The target is an HTH arsR-type domain-containing protein from Conyzicola, possibly just one domain of it: MVNAFKVLSHPIRFRIVEILASGEHRSGTLSDAITGNYGVSRAGVSKHLAILRNEGWIDYHGDASSRWYFLTSEVWSKIDVDVSWLKYLWERRSNYIGE

The starting binder is a nanobody, numbered sequentially along its chain rather than by an antibody scheme: QVQLVESGGALVQPGGSLRLSCAASGFTLRLATARWYRQAPGKEREWVAGMGPGSGTTSYEDSVKGRFTISRDDARNTVYLQMNSLKPEDTAVYYCNVESYKNYWGQGTQVTVSS

Structure prediction before any mutation:
Amino acid sequence: MVNAFKVLSHPIRFRIVEILASGEHRSGTLSDAITGNYGVSRAGVSKHLAILRNEGWIDYHGDASSRWYFLTSEVWSKIDVDVSWLKYLWERRSNYIGE
Amino acid sequence: QVQLVESGGALVQPGGSLRLSCAASGFTLRLATARWYRQAPGKEREWVAGMGPGSGTTSYEDSVKGRFTISRDDARNTVYLQMNSLKPEDTAVYYCNVESYKNYWGQGTQVTVSS
Repeated sequence: MVNAFKVLSHPIRFRIVEILASGEHRSGTLSDAITGNYGVSRAGVSKHLAILRNEGWIDYHGDASSRWYFLTSEVWSKIDVDVSWLKYLWERRSNYIGE
Repeated sequence: QVQLVESGGALVQPGGSLRLSCAASGFTLRLATARWYRQAPGKEREWVAGMGPGSGTTSYEDSVKGRFTISRDDARNTVYLQMNSLKPEDTAVYYCNVESYKNYWGQGTQVTVSS
């Protein structure tokens, strides 16, 4: 899982990002919100949280028994990096044929 | 054939510096997004830094901001990661990733920060 488009393409990950865009939340609160609406186990939610954290989208604070998740400040710059690739190609489109 | 070769990984003391290189062949790096990831023993691989083509668009994971700098030399078809003020927590295998329509990964280079 690498670029922002692939990260956000999954409905569960997009929903987690939406929720955290409004403020930080405890892991239990996130899990309840997702399992209630998406037919996924708590383990499934935890897997998506790990993907988001490993890709630099979210982090948490608190101890092992009370984690509060939040969007990292670099989320927008990460999106900009991946959008800039397509914009760069667009700006030079008459000279680019792919490799 | 596309090939990415990382180099520059070493054993260094805390506070030290390293520059990692990722030399690309069979692929024009100038038109690609470049990224660095790292994987510590027993942990999942995690994103460290990214850079789009052209100037100025970079992004860094919070724990490395101000210490690490991603850059590229398009004439040499090479991506760099300058790592300063290294900490034991930076110990990992570092992987280069480049992307246009496909993702390409290098084999990794080991960085060990230990006294």

The site is mostly helical, taking in target K6, R53 to E55 and a long stretch from S73 to R92, along with loop residues such as V2, N3 and Y96. The nanobody's CDR1 and CDR2 meet target V81, W85 and Y88, while its framework lies against target N54, E55 and E74. Binder R35 forms a salt bridge with target D82, and binder E99 hydrogen-bonds to target N3.

All structures and binding outcomes here come from computational prediction, not measurement. Each variant is built on and compared with the best design so far, called the template. Edited positions always belong to the binder.

## Variant 1

The edits are F to Y at position 27, G to M at position 50 and T to Y at position 57. Predicted binding is much weaker, and no reliable complex emerges. In the template, CDR2 residue G50 grazes target V81, T57 rests against target D80 and V81, and F27 in CDR1 is peripheral. Two larger side chains beside the same helix may crowd it, though no edit is tested alone.

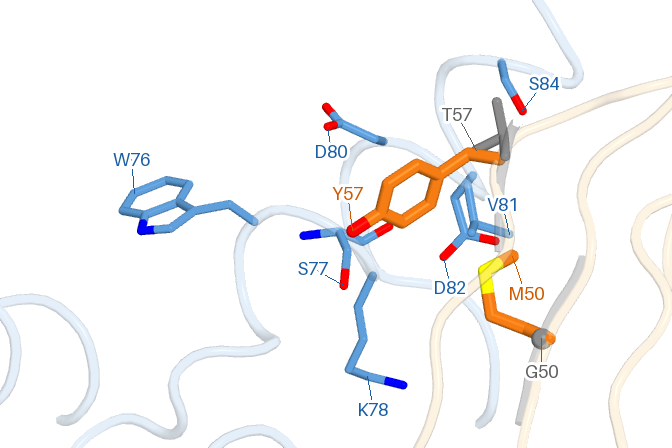
T to Y at 57 and G to M at 50, overlaid on the template's pose near target D80 and V81, with old side chains gray, new ones orange and target residues blue. Throughout, dashed lines are the polar contacts of just the one model drawn; the description keeps to bonds found in a majority of the models.

## Variant 2

This variant changes T to R at position 28, R to W at position 30 and P to W at position 53. Predicted binding falls sharply, leaving the pose uncertain. T28 hardly reaches the target, but R30 hydrogen-bonds to target Y88 and P53 sits against target W85 and Y88. Tryptophans may be too bulky here, and losing proline could also loosen CDR2.

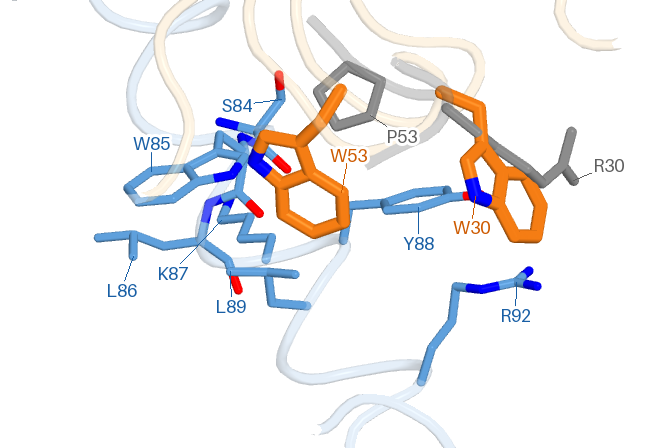
P to W at 53 and R to W at 30, overlaid on the template's pose near target W85, Y88 and R92.

## Variant 3

With L to N at position 31 and S to T at position 100, predicted binding is essentially unchanged. In CDR1, N31 keeps leucine's contacts with target Y88 and Y96 and its backbone hydrogen bond to target W85, a bond that needs no particular side chain. In CDR3, S100 leans on target W85, whereas T100 only brushes W85 and Y96. The template stays.

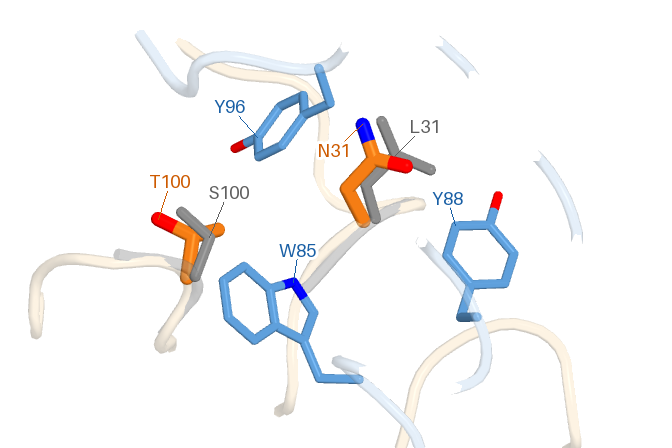
L to N at 31 and S to T at 100, with target W85, Y88 and Y96.

## Variant 4

Here the edits are R to N at position 35, T to I at position 57 and N to T at position 97. Predicted binding is far weaker, with no dependable pose. R35 normally touches target V2 and N3 and pairs with target D82, a salt bridge that neutral asparagine cannot make. That is a plausible cause, although T57 also loses its hydroxyl and N97 is altered at the fringe of target V2.

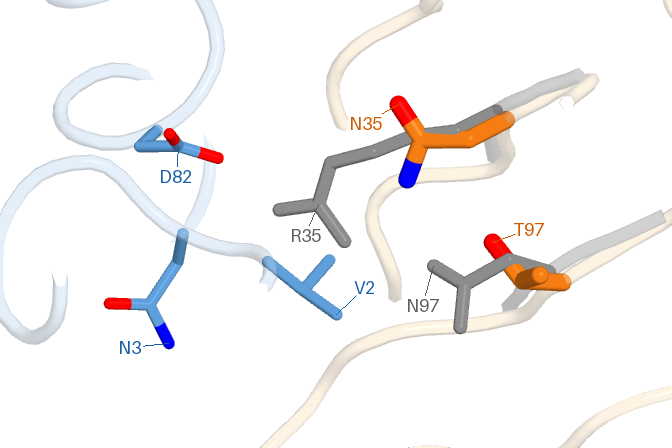
R to N at 35 and N to T at 97, overlaid on the template's pose near target V2, N3 and D82.

## Variant 5

Changing R to T at position 35 and N to Q at position 103 makes predicted binding much weaker. The binder cannot be placed with confidence. Lengthening N103, which contacts target V2 from CDR3, is chemically conservative, while threonine has neither the reach nor the charge to pair with target D82. Suspicion again falls on the loss of R35.

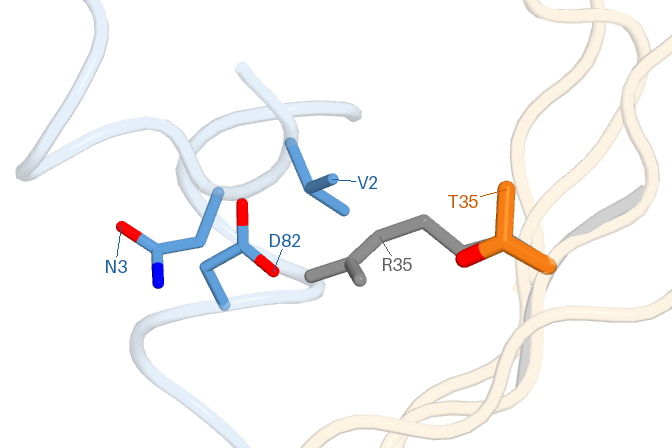
R to T at 35, overlaid on the template's pose near target V2, N3 and D82.

## Variant 6

Two CDR2 residues change, G to N at position 52 and G to F at position 54. Predicted binding drops steeply, and the complex is poorly defined. G52 skims target V81 and S84, and G54 skims target Y88. Light contact need not mean spare room: these side chains may not fit, or the loop may need a backbone shape that glycine allows.

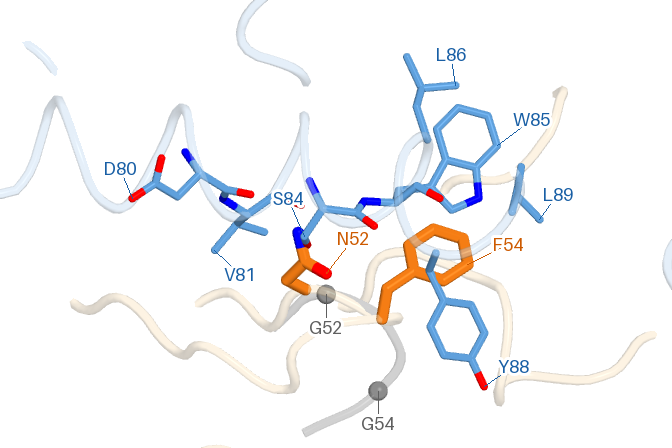
G to N at 52 and G to F at 54, overlaid on the template's pose near target V81, S84 and Y88.

## Variant 7

The edits are G to A at position 52 and N to V at position 103. Predicted binding is stronger, and this variant becomes the template.

Alanine's methyl group turns glancing contact with target V81 and S84 into real packing. V103 keeps the contact with target V2, now between two hydrophobic side chains. Either edit could account for the gain. Elsewhere, binder T57 gains a hydrogen bond to target S84, and binder E99 gains contact with target V2 and a hydrogen bond to the backbone of target N3. Binder R35 loses contact with N3, and binder K65 loses its salt bridge to target E74.

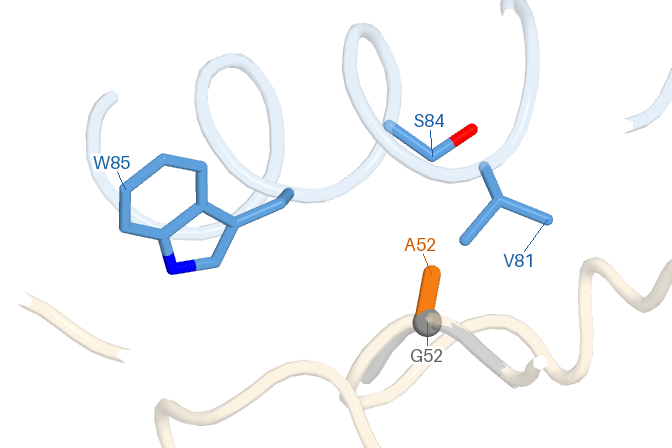
G to A at 52, with target V81, S84 and W85.

## Variant 8

This variant has T to S at position 57 and S to T at position 100. Predicted binding is much weaker, without a trustworthy pose. T100 is tolerated in variant 3, which points toward position 57. Serine keeps a hydroxyl that could bond to target S84, but lacks the methyl group that probably helps threonine fit against target D80 and V81.

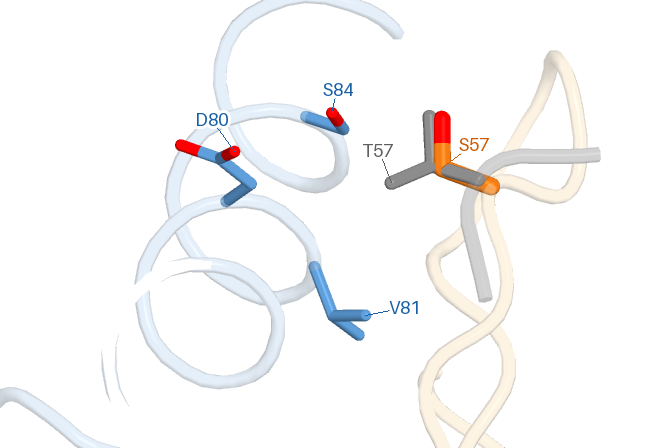
T to S at 57, overlaid on the template's pose near target D80, V81 and S84.

## Variant 9

The edits are R to L at position 30, N to R at position 97 and V to Y at position 103. A large loss in predicted binding follows, and the pose becomes unreliable. Leucine removes a possible repulsion between R30 and target R92, but any benefit is hidden. N97 and V103 both lie by target V2, where two long side chains may be too much.

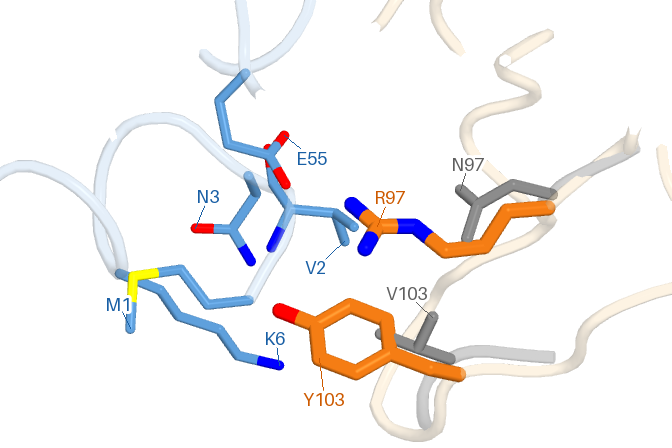
V to Y at 103 and N to R at 97, overlaid on the template's pose near target V2, N3 and K6.

## Variant 10

With L to N at position 31, N to A at position 97 and S to T at position 100, predicted binding is stronger. All three edits pass into the new template.

N31 keeps the backbone hydrogen bond to target W85 and the contacts with target L89 and Y96, but gives up target Y88. T100 settles against Y96, where serine only grazed W85. N97 skimmed target V2, whereas A97 makes no consistent target contact, and binder R35 regains target N3. The edits at 31 and 100 are neutral together in variant 3, so the gain may depend on A97 or on the A52 and V103 now present.

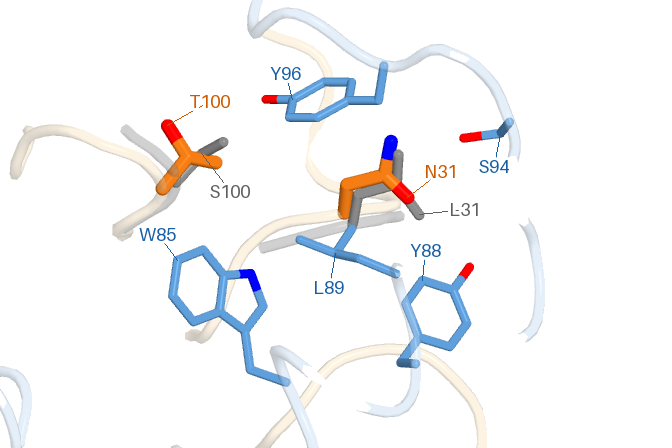
L to N at 31 and S to T at 100, with target W85, Y88, L89 and Y96.

## Variant 11

Next come R to Y at position 30 and E to S at position 99. Predicted binding weakens greatly, with no convincing pose. R30 offers little beyond a like charge near target R92. E99, although close to the acidic target D82, touches target V2, hydrogen-bonds to both the side chain and backbone of target N3, and forms a salt bridge with target K6. Short, neutral serine is unlikely to sustain that network.

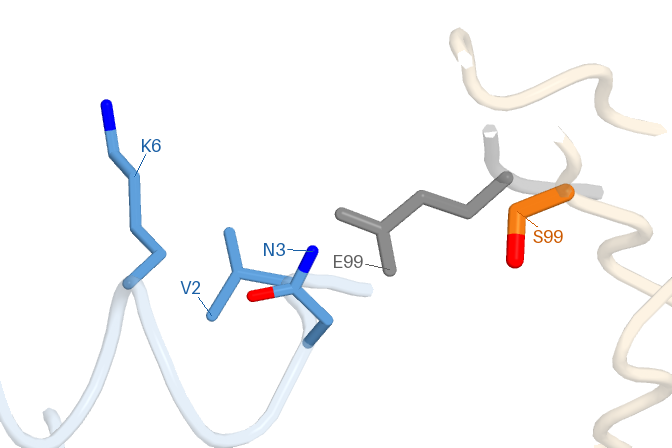
E to S at 99, with target V2, N3 and K6.

## Variant 12

Three positions revert: N to L at position 31, A to G at position 52 and T to S at position 100. Predicted binding is weaker. L31 recovers contact with target Y88, but G52 only skims target V81 and S84, and S100 trades packing against target Y96 for a light touch on W85. A97 and V103 remain, so they alone do not reproduce the template's predicted binding.

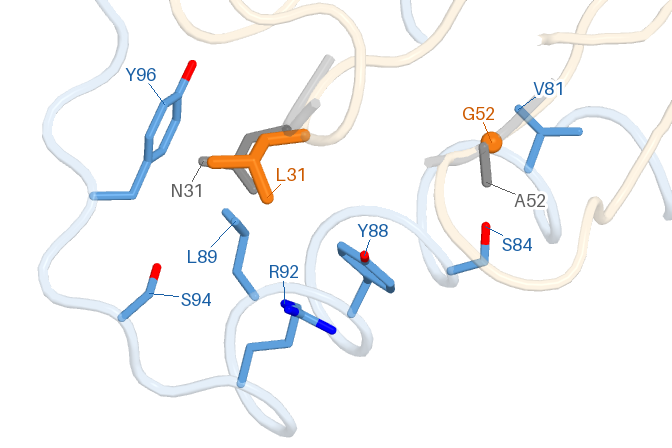
N to L at 31 and A to G at 52, with target V81, S84, Y88 and Y96.

## Variant 13

The edits are N to F at position 31, R to L at position 35 and V to L at position 103. Predicted binding is far weaker, and the binder's placement is uncertain. Phenylalanine may crowd target L89 and Y96, and L103 adds bulk beside target V2. L35 cannot form the salt bridge to target D82, so extra hydrophobic surface does not seem to compensate for it.

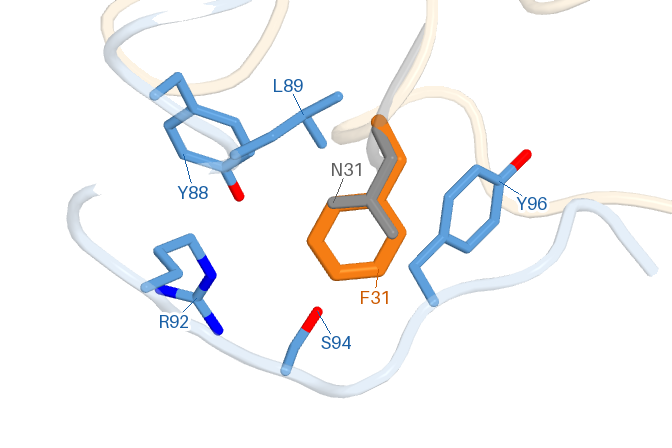
N to F at 31, overlaid on the template's pose near target Y88, L89 and Y96.

## Variant 14

Changing T to F at position 33, R to K at position 35 and T to W at position 58 leaves predicted binding much weaker, with no settled pose. T33 in CDR1 lightly touches target V81, D82 and W85, and T58 in CDR2 brushes target S77 and V81. Aromatic rings may not fit in either place. Lysine keeps the charge that pairs with D82 but lacks arginine's broad hydrogen-bonding group, and its own effect cannot be separated out.

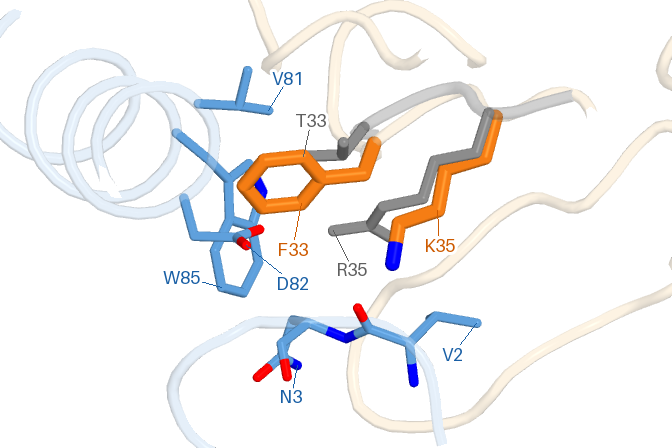
T to F at 33 and R to K at 35, overlaid on the template's pose near target V81, D82 and W85.

## Variant 15

This variant carries F to M at position 27 and E to Y at position 99. Predicted binding again drops sharply, and no reliable complex forms. F27 has only slight contact with target Y96, though it may support the shape of CDR1. Tyrosine, like serine in variant 11, removes the charge that pairs E99 with target K6, which suggests that the carboxylate matters.

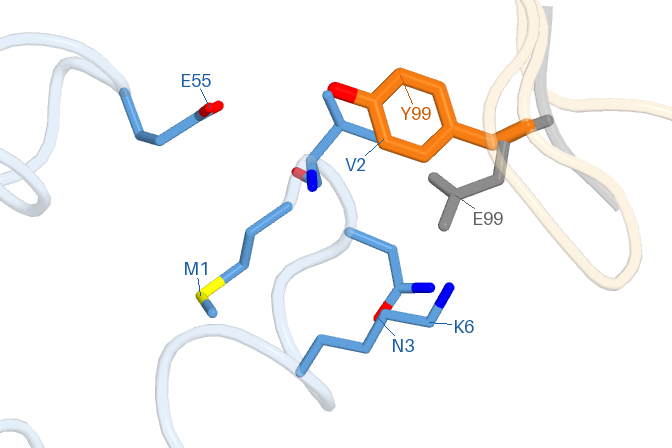
E to Y at 99, overlaid on the template's pose near target V2, N3 and K6.

## Variant 16

With P to F at position 53 and T to I at position 100, predicted binding is much weaker and the pose is in doubt. As in variant 2, an aromatic residue replaces the proline lying against target W85 and Y88, hinting that this spot suits a compact ring. Isoleucine also adds bulk and removes a hydroxyl beside target Y96, so it may share the blame.

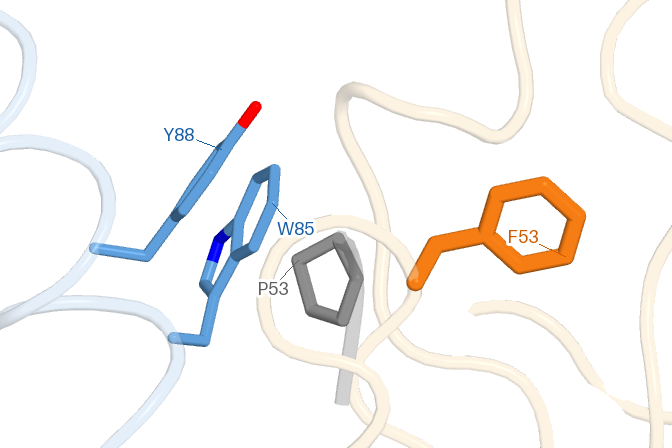
P to F at 53, with target W85 and Y88.

## Variant 17

The edits are N to L at position 31 and T to N at position 33. Predicted binding is weaker, and the template stays. N33 improves on threonine's faint contacts, hydrogen-bonding to target D82 and resting on target W85. L31 gains target Y88 but loses Y96. Meanwhile, binder E99 picks up W85 while losing target V2 and its bond to the backbone of target N3. A new hydrogen bond may not repay the disturbance of a neighboring network.

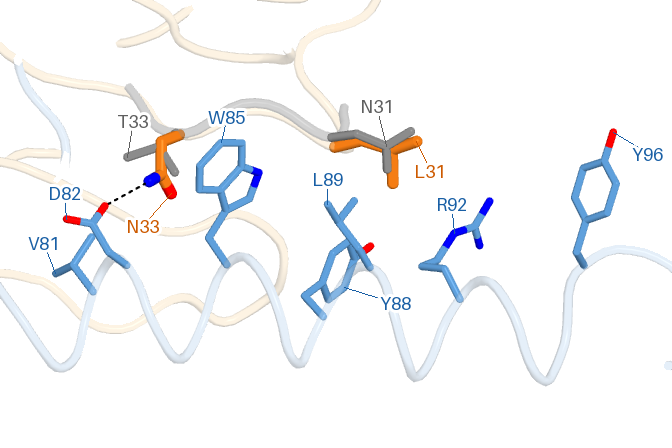
N to L at 31 and T to N at 33, with target D82, W85, Y88 and Y96.

## What the predictions favor

The best design is variant 10, which differs from the start by N31, A52, A97, T100 and V103. Its predicted binding is far stronger than the starting nanobody's, and its interface is modelled with confidence.

Its sequence is: QVQLVESGGALVQPGGSLRLSCAASGFTLRNATARWYRQAPGKEREWVAGMAPGSGTTSYEDSVKGRFTISRDDARNTVYLQMNSLKPEDTAVYYCAVETYKVYWGQGTQVTVSS

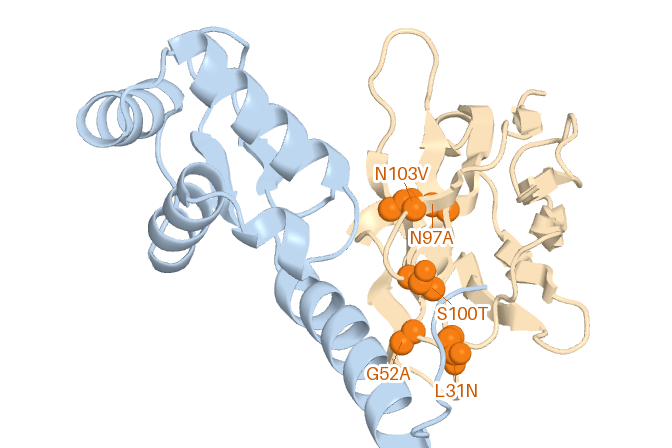
The whole final complex, with the target pale blue, the binder pale orange and side chains that differ from the start as orange spheres.

The predictions favor two charged anchors on the binder: arginine at 35 for target D82, and glutamate at 99 for target N3 and K6. Every variant that replaces either has much weaker predicted binding, though always with other edits present.

Along the target helix from D80 to Y88, they favor compact side chains: alanine at 52, proline at 53 and threonine at 57, which offers both a methyl group and a hydroxyl. Asparagine at 31 and threonine at 100 suit target Y96, while valine at 103 suits target V2, with a small alanine at 97. Binder Y37, E44, W47 and S59 supply hydrogen bonds to target E55, N54 and S77, but none is varied, so their importance is inferred from contacts alone.

The predictions argue against removing the anchoring charges, trimming T57, or adding large aromatic side chains to CDR2 and other close-fitting spots. This target appears to prefer small adjustments in packing that leave the polar network intact.